Antibody Fv variants against a gammaproteobacterial antitoxin domain protein

The target was the antitoxin Xre/MbcA/ParS-like toxin-binding domain-containing protein from Gammaproteobacteria.

Target (residues unprefixed): MNIRDGLPASRLAEFESTVSRVPAMLNILELRSSGARPAYRQATETLALTLLTFGTPDEARHYLHKRTSRLAGTTPLACIKDSDASCEMVIEDLFRIIEGYVF

Starting Fv (heavy chain H:, light chain L:, each numbered sequentially): VH: QVQLQQSGAEVKKPGESLKISCKGSGYNFEYFLLGWVRQMPGKGLEWMGIIAQLTSETRYSPSFQGQVTISADKSISTAYMQWSSLKASDTAMYYCARTETFSPPREGRQNDITFDIWGQGTMVTVSS VL: DIQMTQSPSTLSASVGDRVTITCRASQSTNIPVAWYQQKPGKAPKLLIYQTSKLESGVPSRFSGSESGTEFTLTISSLQPDDFATYYCQQASTSTITFGQGTKLEIK

Predicted structure:
Amino acid sequence: MNIRDGLPASRLAEFESTVSRVPAMLNILELRSSGARPAYRQATETLALTLLTFGTPDEARHYLHKRTSRLAGTTPLACIKDSDASCEMVIEDLFRIIEGYVF
Amino acid sequence: QVQLQQSGAEVKKPGESLKISCKGSGYNFEYFLLGWVRQMPGKGLEWMGIIAQLTSETRYSPSFQGQVTISADKSISTAYMQWSSLKASDTAMYYCARTETFSPPREGRQNDITFDIWGQGTMVTVSS
Amino acid sequence: DIQMTQSPSTLSASVGDRVTITCRASQSTNIPVAWYQQKPGKAPKLLIYQTSKLESGVPSRFSGSESGTEFTLTISSLQPDDFATYYCQQASTSTITFGQGTKLEIK
Repeated sequence: MNIRDGLPASRLAEFESTVSRVPAMLNILELRSSGARPAYRQATETLALTLLTFGTPDEARHYLHKRTSRLAGTTPLACIKDSDASCEMVIEDLFRIIEGYVF
Repeated sequence: QVQLQQSGAEVKKPGESLKISCKGSGYNFEYFLLGWVRQMPGKGLEWMGIIAQLTSETRYSPSFQGQVTISADKSISTAYMQWSSLKASDTAMYYCARTETFSPPREGRQNDITFDIWGQGTMVTVSS
Repeated sequence: DIQMTQSPSTLSASVGDRVTITCRASQSTNIPVAWYQQKPGKAPKLLIYQTSKLESGVPSRFSGSESGTEFTLTISSLQPDDFATYYCQQASTSTITFGQGTKLEIK
């Protein structure tokens, strides 16, 4: 699945800019640099979408580290690190949050 | 290519039911909101309602609450508008249109609902 | 509930003219406004979102602005393709309303 196909053209420039900034933001998000799974393109993009969804690094960090029943009791960060399939679960959760901003 | 393809024109009599469709392609249908807009002959645009595809939540314009039903089947990337009993005053062009909102709740940014991709329209004519 | 009153209802202009179309909000609020172009028999097309941002693929002769409760669509040099009906839209999530439209006709 391509995150860009879920974003309107008006948001794509901000998304791409955010993707490019993800490596510089790993410490603010409290992501360990050593022993961490190597970043995949989908993992980097999912972190960028998280930053866009919450608007601040602090709120994005909180989301990433909090266990939730929507993800079978695990954290979004653990899902992002695990596989492309579990990354897609986080992507869907983020879009569900985005859609909820209207309601 | 991003498209919203609507079902064909309808000619109906008062009291009949109707369900019209809007199929999305070329994008992740379920990740966008979908809105419906009415245009009576020779008149302007009227927002009718929106649906969130992932949650199935709907919101209707007060003028249309209880008058129509908006629904979707995300497994086939299709949204619907449905009347249980048509009136002559329902004669109009009906558009579906894609929208999204994207703002954190605390930032003071306003979410906006703008319609960036439109279907071609379904003309509904209701006459005796 | 925010009403959007659009003026004028009809505007006659010549190719090359600078034209403005105005949409007035019934309340003094910080609302996002969108602008749409509609040609006869066609669906509306988004031109401007968030009051002043140009949608991708829309010519740069189109611009949007605001002052107080007034929102303005400007076409800097009218082209033959621009003769159409234009609608403003109050785009906030609390209210979604369209202006009644401005028909831009060739003089």

All structures and binding effects were computed, not measured, and may be mistaken.

1. N to I at position H:28, E to K at H:30 and Q to V at H:53: a far better predicted binder. H:N28 had hydrogen-bonded to N2's backbone, H:E30 had sat near like-charged E92, and H:Q53 had grazed E99. Now H:I28 lay against M1, D5 and G6, keeping the backbone bond to D5, and H:K30 formed a salt bridge with E92. Turning repulsion into attraction plausibly helped, though no change was tested alone. This became the parent sequence.

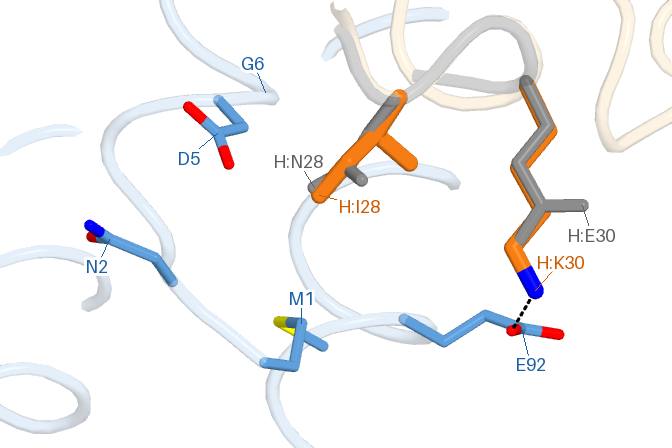
Positions H:28 (N to I) and H:30 (E to K) near M1, D5 and E92, with old side chains gray, new ones orange and target residues blue. These views use one predicted model apiece and draw its polar contacts as dashes; the text follows the consensus of the predictions, so the two can differ.

2. P to I at position H:105 replaced a CDR-H3 proline resting on Y101. The resulting complex was likely looser than the parent's. Isoleucine still reached Y101, so proline may have mattered for loop shape.

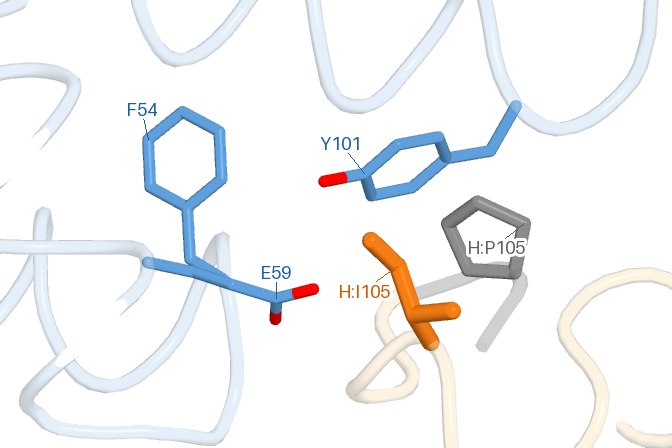
P to I at H:105, with F54, E59 and Y101.

3. E to S at position H:100 replaced a residue touching P8 and hydrogen-bonding to S10. Predicted binding went up. Serine kept only P8, and the contacts did not explain the gain; an acid may have been costly to bury here. The change was carried forward.

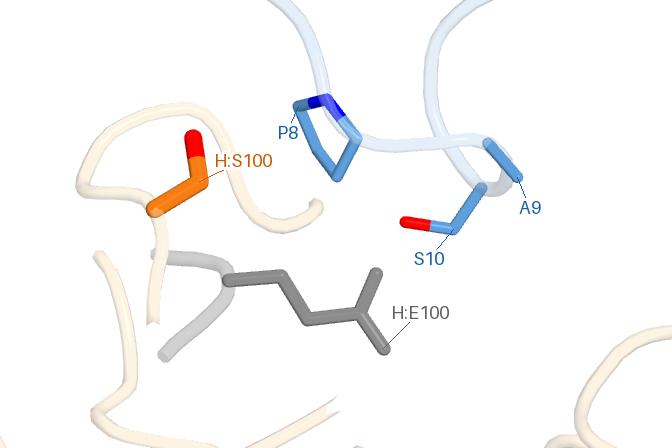
E to S at H:100, with P8, A9 and S10.

4. N to M at position H:111 and T to Y at L:93 altered residues that skimmed Y101 and rested on V102, respectively. The modelled interaction roughly matched the parent's. Methionine settled against Y101 and V102 while tyrosine largely left V102, perhaps an even trade. Neither was kept.

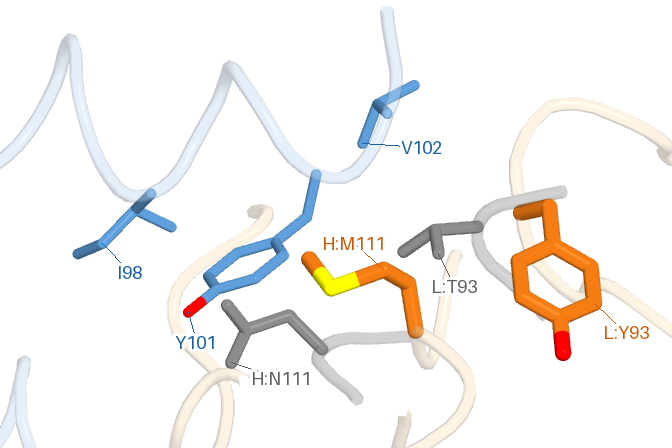
N to M at H:111 and T to Y at L:93, with I98, Y101 and V102.

5. F to W at position H:32, S to D at H:100 and P to E at H:104 replaced residues covering G6 through P8, touching P8 and brushing R11, respectively. This variant was predicted to be far inferior. H:D100 paired with R11, but H:E104 approached like-charged E14, and H:I28 lost D5 and G6. Repulsion or tryptophan's bulk may have been responsible.

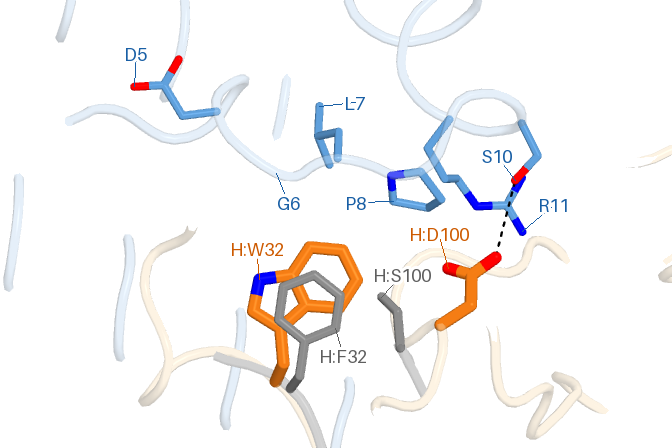
F to W at H:32 and S to D at H:100, with D5 through P8, S10 and R11.

6. F to G at position H:102 removed a ring nestled among L7, R11, L49, L52, T53, F95 and I98: a far worse predicted binder. The pose shifted, and glycine only grazed Y101. The ring apparently anchored CDR-H3 in this largely hydrophobic pocket.

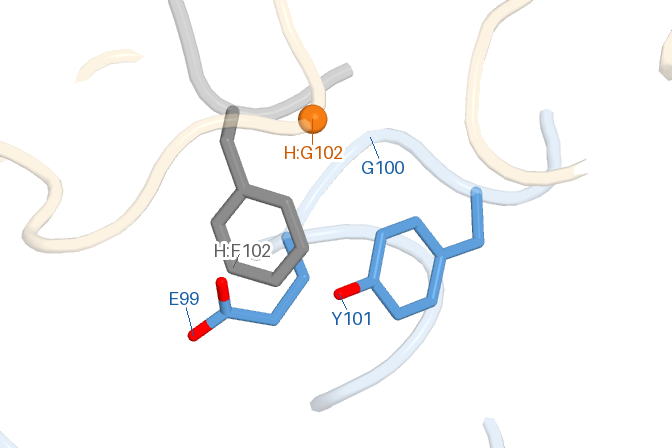
F to G at H:102 near E99, G100 and Y101, with the old binder overlaid on the new pose.

7. I to H at position H:28, S to D at H:103 and Y to H at L:49 altered residues lying on M1, D5 and G6, skimming R11 and resting on S10, respectively. The complex was likely much looser. H:H28 kept its contacts and bonded to N2's backbone, H:D103 found no salt bridge, and L:H49 largely left S10. The contacts did not explain so large a drop.

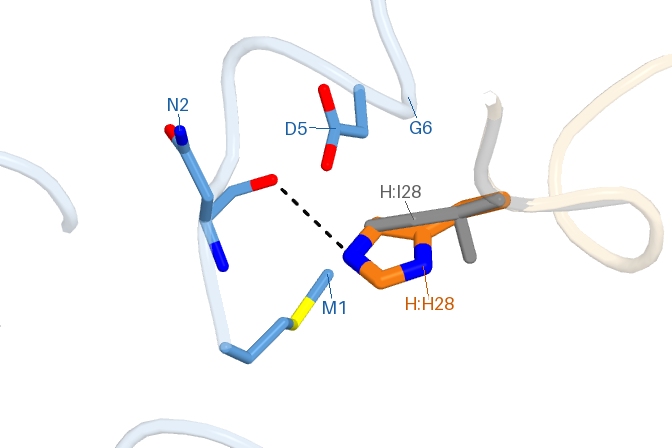
I to H at H:28, with M1, N2, D5 and G6.

8. Y to P at position H:27, Y to R at H:31 and F to R at H:32 replaced CDR-H1's aromatics. H:Y27 had brushed D5, H:Y31 had touched M1, G6, I91, E92 and F95, and H:F32 had covered G6 through P8. Predicted binding fell sharply. The new residues made almost no contact, and the H:K30 salt bridge disappeared. Arginines probably suited this mostly nonpolar patch poorly, and proline may have bent the loop.

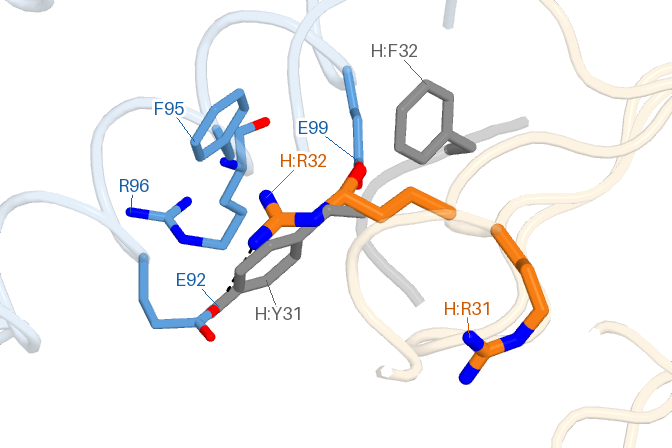
Y to R at H:31 and F to R at H:32 near E92, F95, R96 and E99, with the old binder overlaid on the new pose.

9. A to S at position H:52 and T to L at H:55 altered CDR-H2 residues touching F103 and grazing R96, respectively. The modelled interaction was stronger than the parent's. Serine added a hydrogen bond to E99, and leucine spread across R96, E99 and F103. Either could have contributed, and both entered the parent sequence.

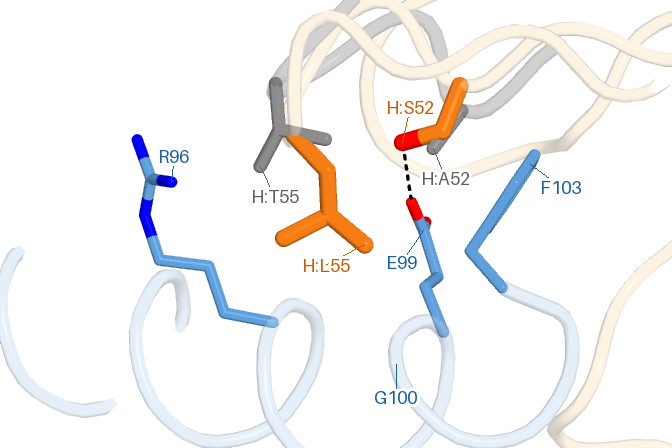
A to S at H:52 and T to L at H:55, with R96, E99 and F103.

10. S to G at position H:52 removed the hydroxyl bonded to E99. It came with S to F at H:103 and T to G at L:93, where target contact had been slight. The binder was predicted to be about equivalent. CDR-H2 backbone bonds to E99 and the packing of H:F103 against R11, L52 and I98 may have offset the lost bond. The parent stayed.

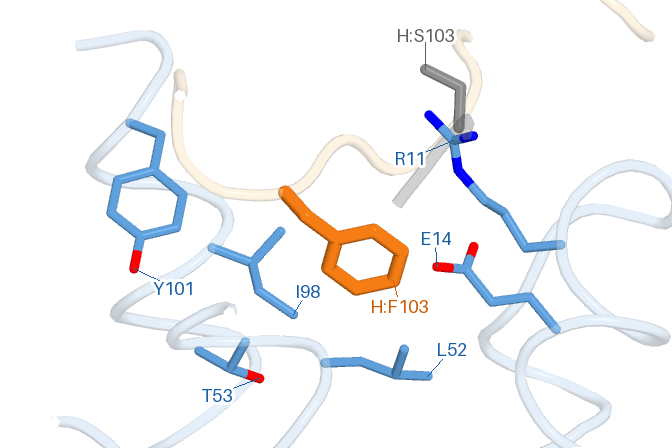
S to F at H:103 near R11, L52 and I98, with the old binder overlaid on the new pose.

11. Y to R at position H:31, F to L at H:102 and N to T at H:111 replaced the ring on G6, I91, E92 and F95, the pocket ring and a residue skimming I98: a worse predicted binder. H:R31 paired with E88 but lost I91 and E92, while H:L102 held only R11, L52 and I98. Reduced packing probably outweighed the salt bridge.

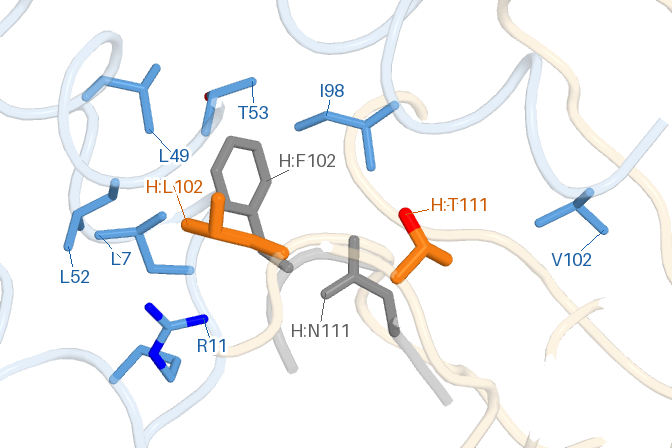
F to L at H:102 and N to T at H:111, with L7, R11, L49, L52, I98 and V102.

12. I to V at position H:113 shortened a side chain resting on V102. The complex was likely about as tight as the parent's. Valine scarcely reached V102, but H:N111 and L:T93 gained contacts nearby, possibly compensating. It was not kept.

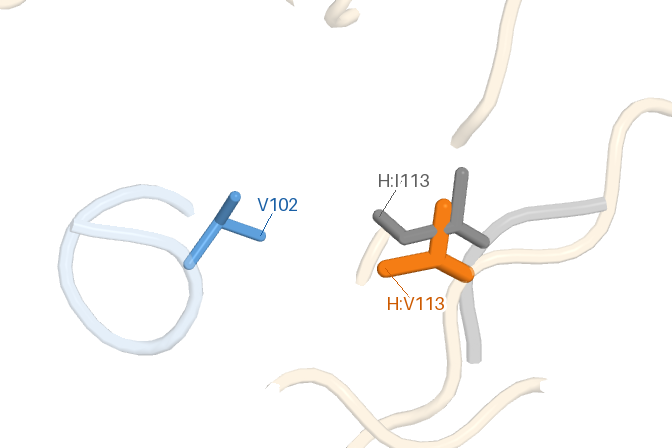
I to V at H:113, with V102.

13. Y to F at position H:27 and L to P at H:54 altered a residue brushing D5 and one spanning E92, F95, R96 and E99. Predicted binding dropped steeply. H:F27 still brushed D5, but proline kept only E99 and lost the backbone bond to R96, making it the likelier cause.

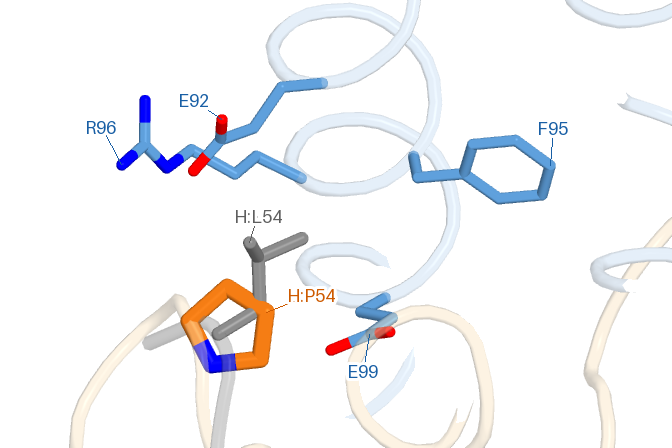
L to P at H:54, with E92, F95, R96 and E99.

14. Y to V at position H:27, L to W at H:33 and E to R at H:57 replaced residues grazing D5, covering E99, V102 and F103, and touching F103, respectively. The modelled interaction was far weaker. H:W33 bonded to E99 and H:R57 to F103's backbone, but CDR-H1 lost contacts along D5, G6 and L7. Added bulk, or losing H:Y27, may have displaced that loop.

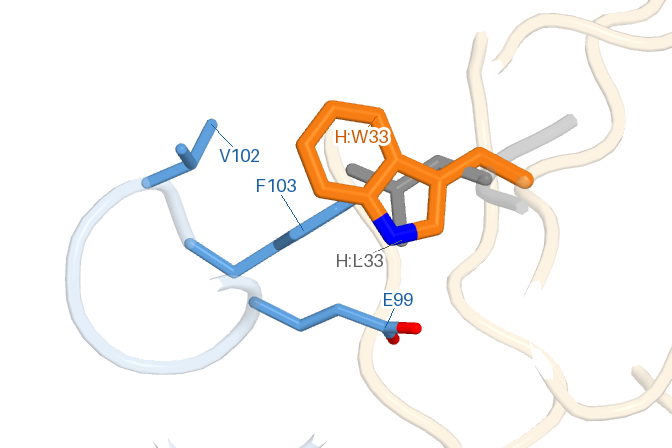
L to W at H:33, with E99, V102 and F103.

15. T to D at position L:93 altered a residue skimming Y101 and V102. The binder was predicted to be about equivalent, and the parent stayed. Aspartate made no lasting contact, while L:S94 engaged V102. As with tyrosine and glycine, the position seemed peripheral.

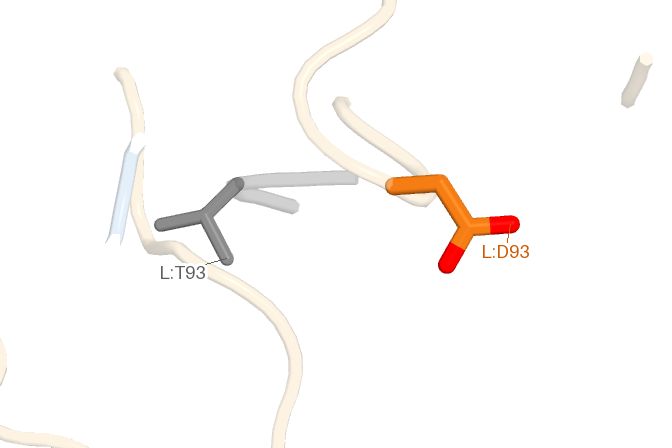
T to D at L:93, with the old binder overlaid on the new pose and no target residue close enough to draw.

Variant 9 was best overall, predicted to bind far better than the start. It carried H:I28, H:K30, H:S52, H:V53, H:L55 and H:S100.

Final Fv: VH: QVQLQQSGAEVKKPGESLKISCKGSGYIFKYFLLGWVRQMPGKGLEWMGIISVLLSETRYSPSFQGQVTISADKSISTAYMQWSSLKASDTAMYYCARTSTFSPPREGRQNDITFDIWGQGTMVTVSS VL: DIQMTQSPSTLSASVGDRVTITCRASQSTNIPVAWYQQKPGKAPKLLIYQTSKLESGVPSRFSGSESGTEFTLTISSLQPDDFATYYCQQASTSTITFGQGTKLEIK

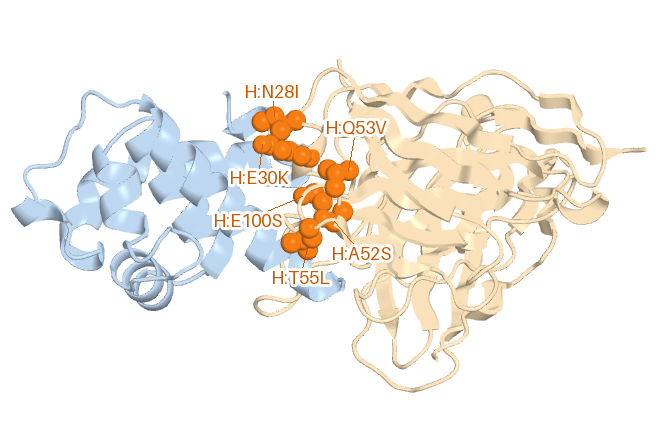
The final complex, target pale blue and binder pale orange, with side chains differing from the start as orange spheres.

The predictions favored a mostly hydrophobic heavy-chain interface, with the clearest evidence for phenylalanine at H:102 in the L49/L52/I98 pocket, proline at H:105 and serine over glutamate at H:100. Grouped changes suggested aromatics at H:31 and H:32 over G6, P8 and F95, isoleucine at H:28, and a positive charge at H:30 facing E92. Along R96, E99 and F103 they favored leucines at H:33, H:54 and H:55, with a small residue at H:52. They argued against shrinking H:102, arginine at H:31, proline at H:54, tryptophan at H:32 or H:33, and acids at H:103 or H:104. Every variant altering H:Y27 also fared badly, though it was never changed alone.